Designing an antibody Fv against a bacterial DUF2007 protein

Our target is a bacterial DUF2007 domain-containing protein, possibly just one domain of it, with this sequence: MELVTIFRAFNAVEAQLVRSRLDAANFHAVVTHELSALSMDGYALAVGGILVQVPAEEASEAKEFLKASDEPQA

The site we will consider spans two helical stretches and a short loop, with a mixture of charged, polar and nonpolar side chains.

The binder is an antibody Fv, which starts as: VH: QVQLVQSGAEVKKPGASVKVSCKAFGYTFTDGVIHWVRQAPGQGLEWVGWINPNTGDTNYAQKFQGRVTMTRDTSISTAYMELSRLRSDDTAVYYCARFIRGKYGFGIWGQGTMVTVSS VL: DIQMTQSPSSVSASVGDRVTIACRASESVSKYVNWYQQRPGKAPQLLIYAATNLESGVPSRFSGSGSGTDFTLTINSLQPEDFATYYCQQVVYLPLTFGGGTKLEIK

This is the structural model for those sequences.
Amino acid sequence: MELVTIFRAFNAVEAQLVRSRLDAANFHAVVTHELSALSMDGYALAVGGILVQVPAEEASEAKEFLKASDEPQA
Amino acid sequence: QVQLVQSGAEVKKPGASVKVSCKAFGYTFTDGVIHWVRQAPGQGLEWVGWINPNTGDTNYAQKFQGRVTMTRDTSISTAYMELSRLRSDDTAVYYCARFIRGKYGFGIWGQGTMVTVSS
Amino acid sequence: DIQMTQSPSSVSASVGDRVTIACRASESVSKYVNWYQQRPGKAPQLLIYAATNLESGVPSRFSGSGSGTDFTLTINSLQPEDFATYYCQQVVYLPLTFGGGTKLEIK
């Protein structure tokens, strides 16, 4: 089973909030920390990322679901 | 085939605790969260929270934070909801429920457990 | 928390009537609104999911519509078994929230 990143969080609180919403809807989400070279200038390696991932077969549906909550919420 | 079977009715005094069980059949118990919803007599539905049976992680509605504890025993495919410091307005039917994958809705409900808190 | 405002709170109708029930979310929830039917003494049953989709076994006289904040459940040609309480629910934001319910009674 392959995990796919579907959301990059600014901090751990945001990541856990997103994971909680996905879990509530019966996705199999995990939060991982990653140092990554996703930035063109290598800046991402210095700051790292907090990733919310799901199994590949859930990725498309999970991304669509998260779009429903793109408005700011405390 | 897929079903959730709950423990029987409870009568409690104010200040006591109650623990309701929800046993899962027909699917892999750790393959998704169990939600708890309650309904006071003659009233609407109120979400209490969820537990991830795989990790033990929980999320509670703020109203219940500090009074509710959700646990599970994966060896018997059973989730539990315990509510402490009971009051008369906790009198309700308590349901466990599970989303159907891909439908985003509670397609599977337990039969409900009546908890009566007598003053 | 997202408020789900359901109207009317009750309606009296006759067998064969068409009934429409409205549900409004305080913030956009996209298509992620469910409708449940609850008969007295029974657990709620999923009727409509993702605003418009009928759950397996639900008669075609039931339909759902809406997206964003405004949602509607319609029952065409009421049958005796349709006299129950109906709830909408949003599933985008935690805590999950339900509408206040609409009790459908025999006139």

H: and L: mark the binder's heavy and light chains, numbered sequentially along each, and residues without a prefix belong to the target. Every structure and outcome here is computed, not measured. Each variant is made from the best design so far, the parent sequence, and compared with it.

We begin with H:D57N, H:Y104F, L:S30R and L:Y32F, spread over CDR-H2, CDR-H3 and CDR-L1. The starting Fv has no reliable placement on the target, so the old residues' contacts are unknown. Is the prediction better, worse or a tie?

Result: Worse. The placement stays uncertain, leaving no contacts to explain why.

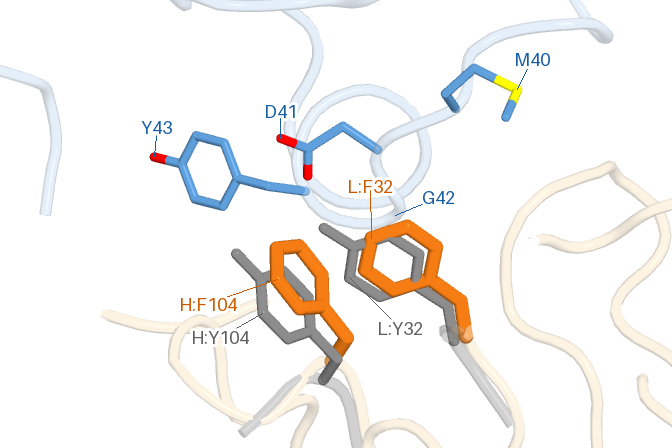
H:Y104F and L:Y32F near target Met40 to Tyr43, with the old binder laid onto the new pose, old side chains gray, new ones orange and target residues blue. Each close-up shows one of several predicted models, with close polar atoms joined by dashes; the description keeps to bonds found in a majority of the models.

Do H:V33Q in CDR-H1 and L:S28I in CDR-L1, made in the same parent sequence, compromise recognition of the target?

Result: Yes, predicted recognition suffers. One position becomes more polar and the other less, but without a trustworthy pose we cannot blame either.

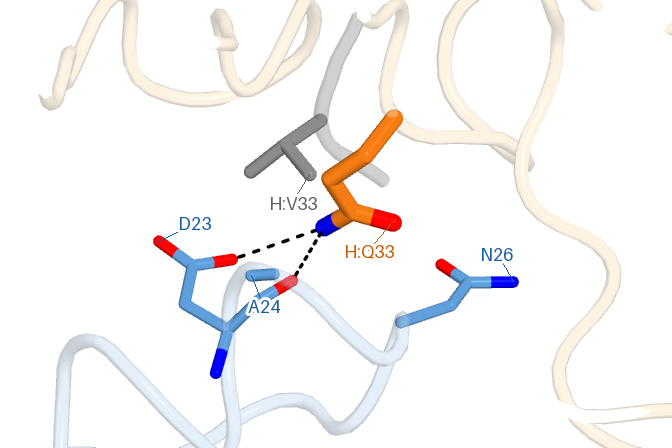
H:V33Q with target Asp23, Ala24 and Asn26.

H:F99W enlarges a ring in CDR-H3, while L:Y93V removes one from CDR-L3. Can you tell me if they compromise binding?

Result: They do, in the prediction. Again there is no dependable interface to interpret.

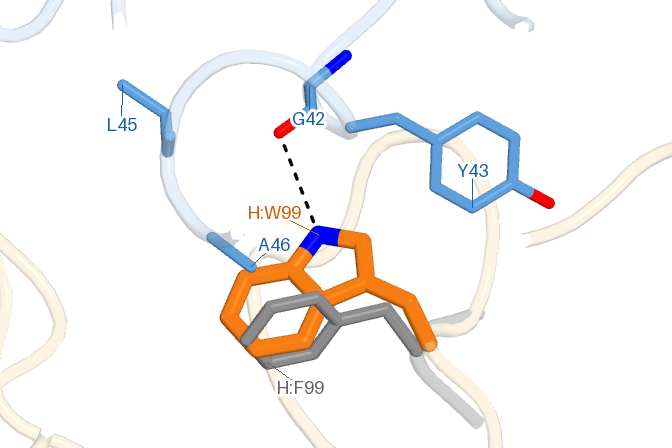
H:F99W near target Gly42, Tyr43, Leu45 and Ala46, with the old binder laid onto the new pose.

L:Y32R puts a positive charge in CDR-L1, and L:V91I adds a carbon in CDR-L3. Would you tag this variant better, worse or a tie?

Result: Worse, as computed, and still not reliably placed. The starting design remains the parent sequence.

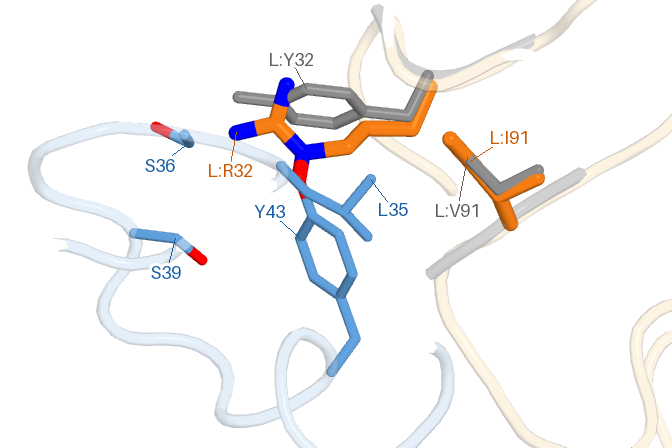
L:Y32R and L:V91I near target Leu35, Ser36, Ser39 and Tyr43, with the old binder laid onto the new pose.

H:N59Q in CDR-H2 and L:V92L in CDR-L3 each lengthen a side chain while keeping its character. Do they compromise recognition?

Result: No, predicted recognition improves, and this becomes the parent sequence. The Fv now has a credible pose, in which H:Gln59 hydrogen-bonds to Ser20 and L:Leu92 rests against Phe65, Ala68 and Ser69. Extra reach may let the binder engage both helices, although we cannot divide the credit between the mutations.

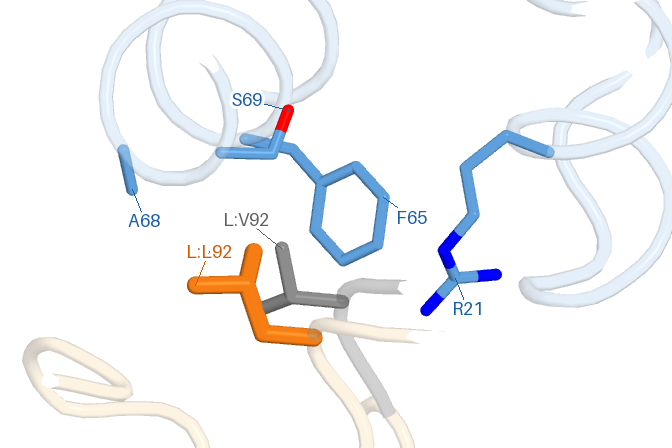
L:V92L with target Arg21, Phe65, Ala68 and Ser69.

Next door, L:Tyr93 lies against Ser69 and hydrogen-bonds to its backbone. Does L:Y93E compromise binding?

Result: No, predicted binding is about the same, and we keep the parent sequence. The glutamate only grazes Ser69. Elsewhere, H:Val33 gains contact with Asn26, H:Arg101 reaches Asn26 and Phe27, and H:Phe99 leaves Ala24. Either the tyrosine contributes little or these adjustments offset its loss.

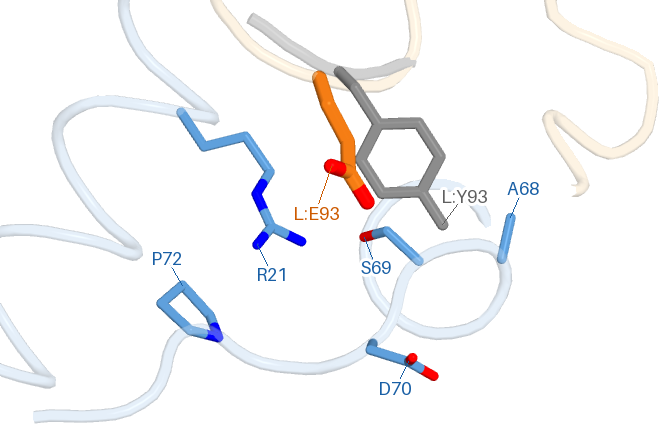
L:Y93E with target Arg21, Ala68, Ser69, Asp70 and Pro72.

Now take H:W50M, H:R101A, H:Y104K and L:L94E together. In CDR-H2, H:Trp50 covers Ser20, Asp23 and Ala24. In CDR-H3, H:Arg101 forms a salt bridge with Glu58, and H:Tyr104 meets Phe27 and Phe65. In CDR-L3, L:Leu94 touches Ala24. Better, worse or a tie?

Result: Far worse in the prediction, with no reliable pose left. Removing rings and a salt bridge while placing charges against nonpolar surface could all hurt, but no single cause is isolated.

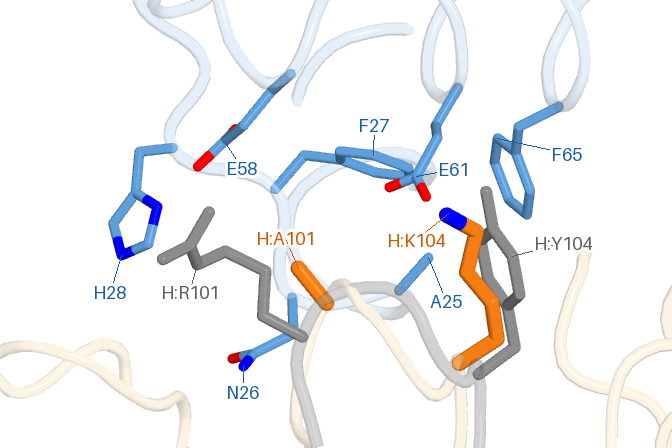
H:Y104K and H:R101A with target Ala25 to His28, Glu58, Glu61 and Phe65.

H:Asp57 forms a salt bridge with Arg19 but also sits near the like charge of Asp23. Does H:D57Y compromise recognition?

Result: No, modelled recognition improves, and we carry the mutation forward. The tyrosine lies against Arg19, and H:Arg101 gains contact with Asn26 and Phe27. Relief from repulsion, perhaps helped by the new packing, seems to outweigh the lost salt bridge.

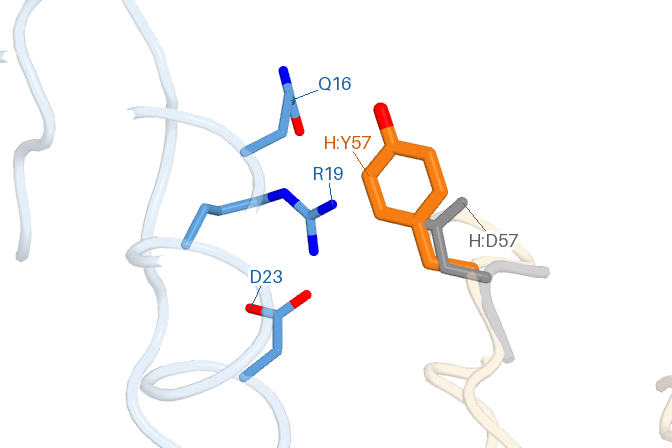
H:D57Y with target Gln16, Arg19 and Asp23.

H:Arg101 now touches Asn26 and Phe27 and pairs with Glu58 and Glu61, whereas L:Ser30 merely brushes Ala68. Would you say H:R101L with L:S30T compromises binding?

Result: Yes, predicted binding is far worse, and the pose becomes uncertain. Leucine cannot pair with glutamates, so the lost arginine is the likelier cause, though it is not tested alone.

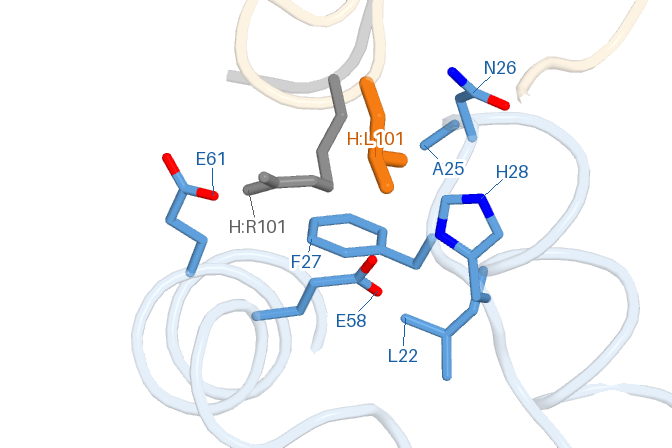
H:R101L near target Asn26, Phe27, Glu58 and Glu61, with the variant laid onto the earlier design's pose.

Consider H:D31A, H:N52S, H:Y57L and H:Y104W. H:Asp31 in CDR-H1 hydrogen-bonds to His28, and H:Asn52 in CDR-H2 to Asp23. H:Tyr57 leans on Arg19, and H:Tyr104 on Phe27 and Phe65. Which tag fits: better, worse or tie?

Result: Far worse, as modelled, and the Fv can no longer be placed with confidence. Lost hydrogen bonds or crowding by the larger tryptophan might be responsible, but the effects are entangled.

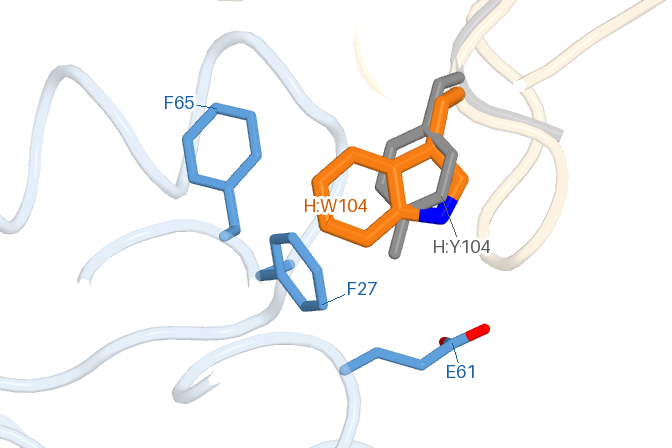
H:Y104W with target Phe27, Glu61 and Phe65.

L:Leu92 nestles against Phe65, Ala68 and Ser69, while its backbone hydrogen-bonds to Arg21. Does L:L92F compromise recognition?

Result: Yes, this mutation alone makes predicted recognition far worse and leaves no dependable pose. Phenylalanine is also hydrophobic, so shape is probably the issue: a broad, rigid ring may not fit where a branched leucine does.

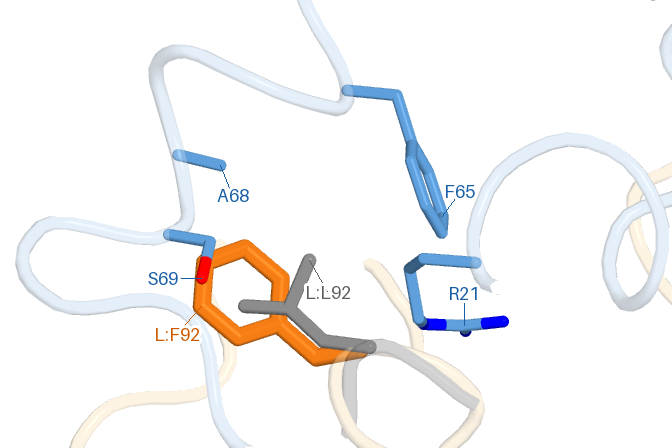
L:L92F near target Arg21, Phe65, Ala68 and Ser69, with the variant laid onto the earlier design's pose.

H:W50N replaces the ring over Ser20, Asp23 and Ala24, and H:Y104H changes the one against Phe27 and Phe65. Can you tell me if this pair compromises binding?

Result: It doesn't; it strengthens predicted binding, giving a new parent sequence. H:Asn50 hardly reaches Ala24, but H:His104 touches Phe27 and Glu61 and hydrogen-bonds to Glu61 and the Ala25 backbone. Asn26 now bonds to the backbones of H:Ile100 and H:Lys103 in place of H:Val33, while H:Gln59 trades its bond to Ser20 for packing. A compact, polar ring plausibly suits this partly acidic surface, though the histidine is not tested alone.

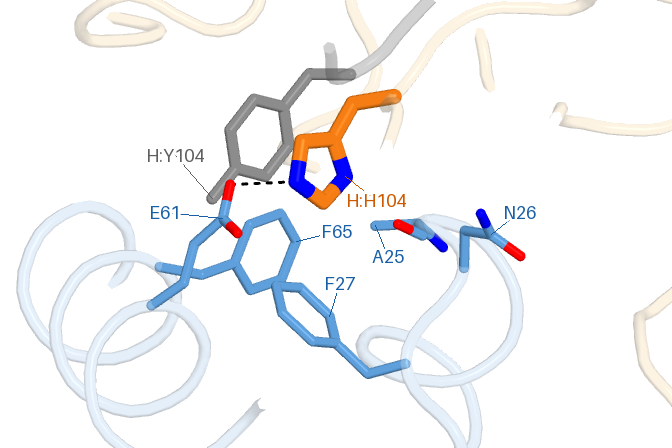
H:Y104H with target Ala25, Asn26, Phe27, Glu61 and Phe65.

Now take H:N50W, H:G102K, H:G107D and L:Y93Q. H:Asn50 grazes Ala24, and L:Tyr93 rests on Ser69. In CDR-H3, H:Gly102 brushes Asn26, and H:Gly107 has no lasting target contact. Better, worse or a tie?

Result: Far better in the prediction, and all four enter the parent sequence. The pose shifts, with H:Trp50 again covering Ser20, Asp23 and Ala24. H:Gln59 regains its bond to Ser20, and the H:Arg101 backbone bonds to Asn26. L:Gln93 only skims Ser69, and neither H:Lys102 nor H:Asp107 steadily touches the target. Restored tryptophan packing is a plausible explanation, but the loss of two flexible glycines might also stiffen the loop.

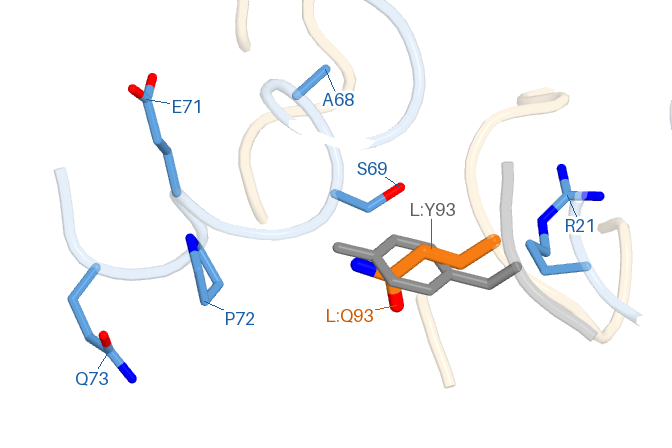
L:Y93Q with target Arg21, Ala68, Ser69 and Glu71 to Gln73.

H:Tyr57 lies against Arg19, and L:Lys31 in CDR-L1 forms a salt bridge with Glu64. Do H:Y57G and L:K31H compromise recognition?

Result: No, predicted recognition is essentially unaffected, and the parent sequence stays. H:Gly57 scarcely meets Asp23, and L:His31 only brushes Glu64. Heavy-chain contacts with Ser20 are lost, while new hydrogen bonds reach Asp23 and Asn26. Tolerance of glycine suggests that the earlier gain from H:D57Y owes more to removing the acid than to adding the ring.

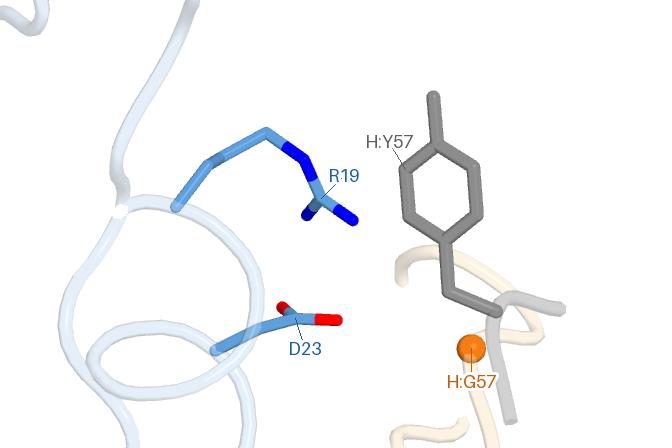
H:Y57G with target Arg19 and Asp23.

L:Ser30 makes only glancing contact with Ala68. Does L:S30F compromise binding?

Result: No, predicted binding is intact but about the same, so the mutation is not kept. The ring settles against Ala68, and L:Gln93 gains a hydrogen bond to the Ser69 backbone. The contacts do not explain why these additions bring no clear benefit.

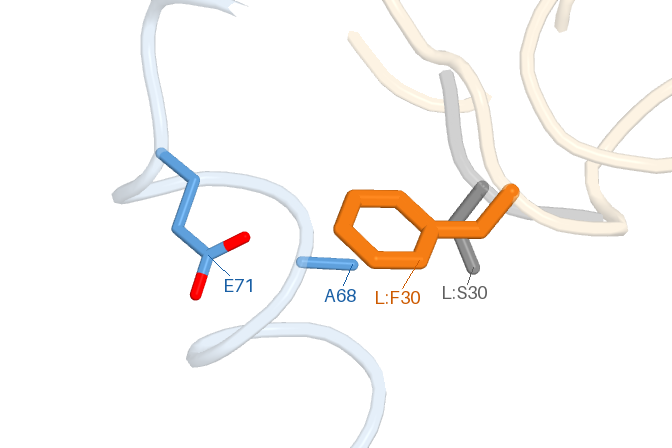
L:S30F with target Ala68 and Glu71.

The best design overall carries H:D57Y, H:N59Q, H:G102K, H:Y104H, H:G107D, L:V92L and L:Y93Q. It has a confidently modelled interface and is predicted to be far better than the start. Its sequence is: VH: QVQLVQSGAEVKKPGASVKVSCKAFGYTFTDGVIHWVRQAPGQGLEWVGWINPNTGYTQYAQKFQGRVTMTRDTSISTAYMELSRLRSDDTAVYYCARFIRKKHGFDIWGQGTMVTVSS VL: DIQMTQSPSSVSASVGDRVTIACRASESVSKYVNWYQQRPGKAPQLLIYAATNLESGVPSRFSGSGSGTDFTLTINSLQPEDFATYYCQQVLQLPLTFGGGTKLEIK

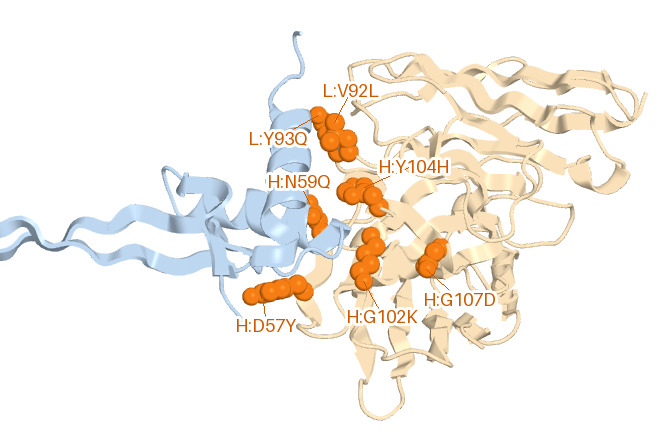
The final complex, with the target pale blue, the binder pale orange and side chains that differ from the start as orange spheres.

So what does this target want from a binder? Around Ser20, Asp23 and Ala24, the predictions favor a broad ring at H:Trp50, supported by hydrogen bonds from H:His35, H:Asn52 and H:Gln59 and nonpolar contact from L:Leu94. Along Ala25 to Phe27, the best model uses H:Phe99, H:Val33 and the long, positive H:Arg101, which also reaches Glu58 and Glu61. Around Phe65 and Ala68, the predictions favor a branched aliphatic side chain at L:Leu92, accompanied by the rings of L:Tyr32 and H:His104. In the final pose, that histidine simply rests on Phe65.

The predictions argue most directly against an acid at H:57, beside Asp23, and phenylalanine at L:92. Both variants lacking H:Arg101 also fare far worse, although each carries other mutations. L:30, L:31 and L:93 look more forgiving, since contacts there can come or go with little change in predicted binding.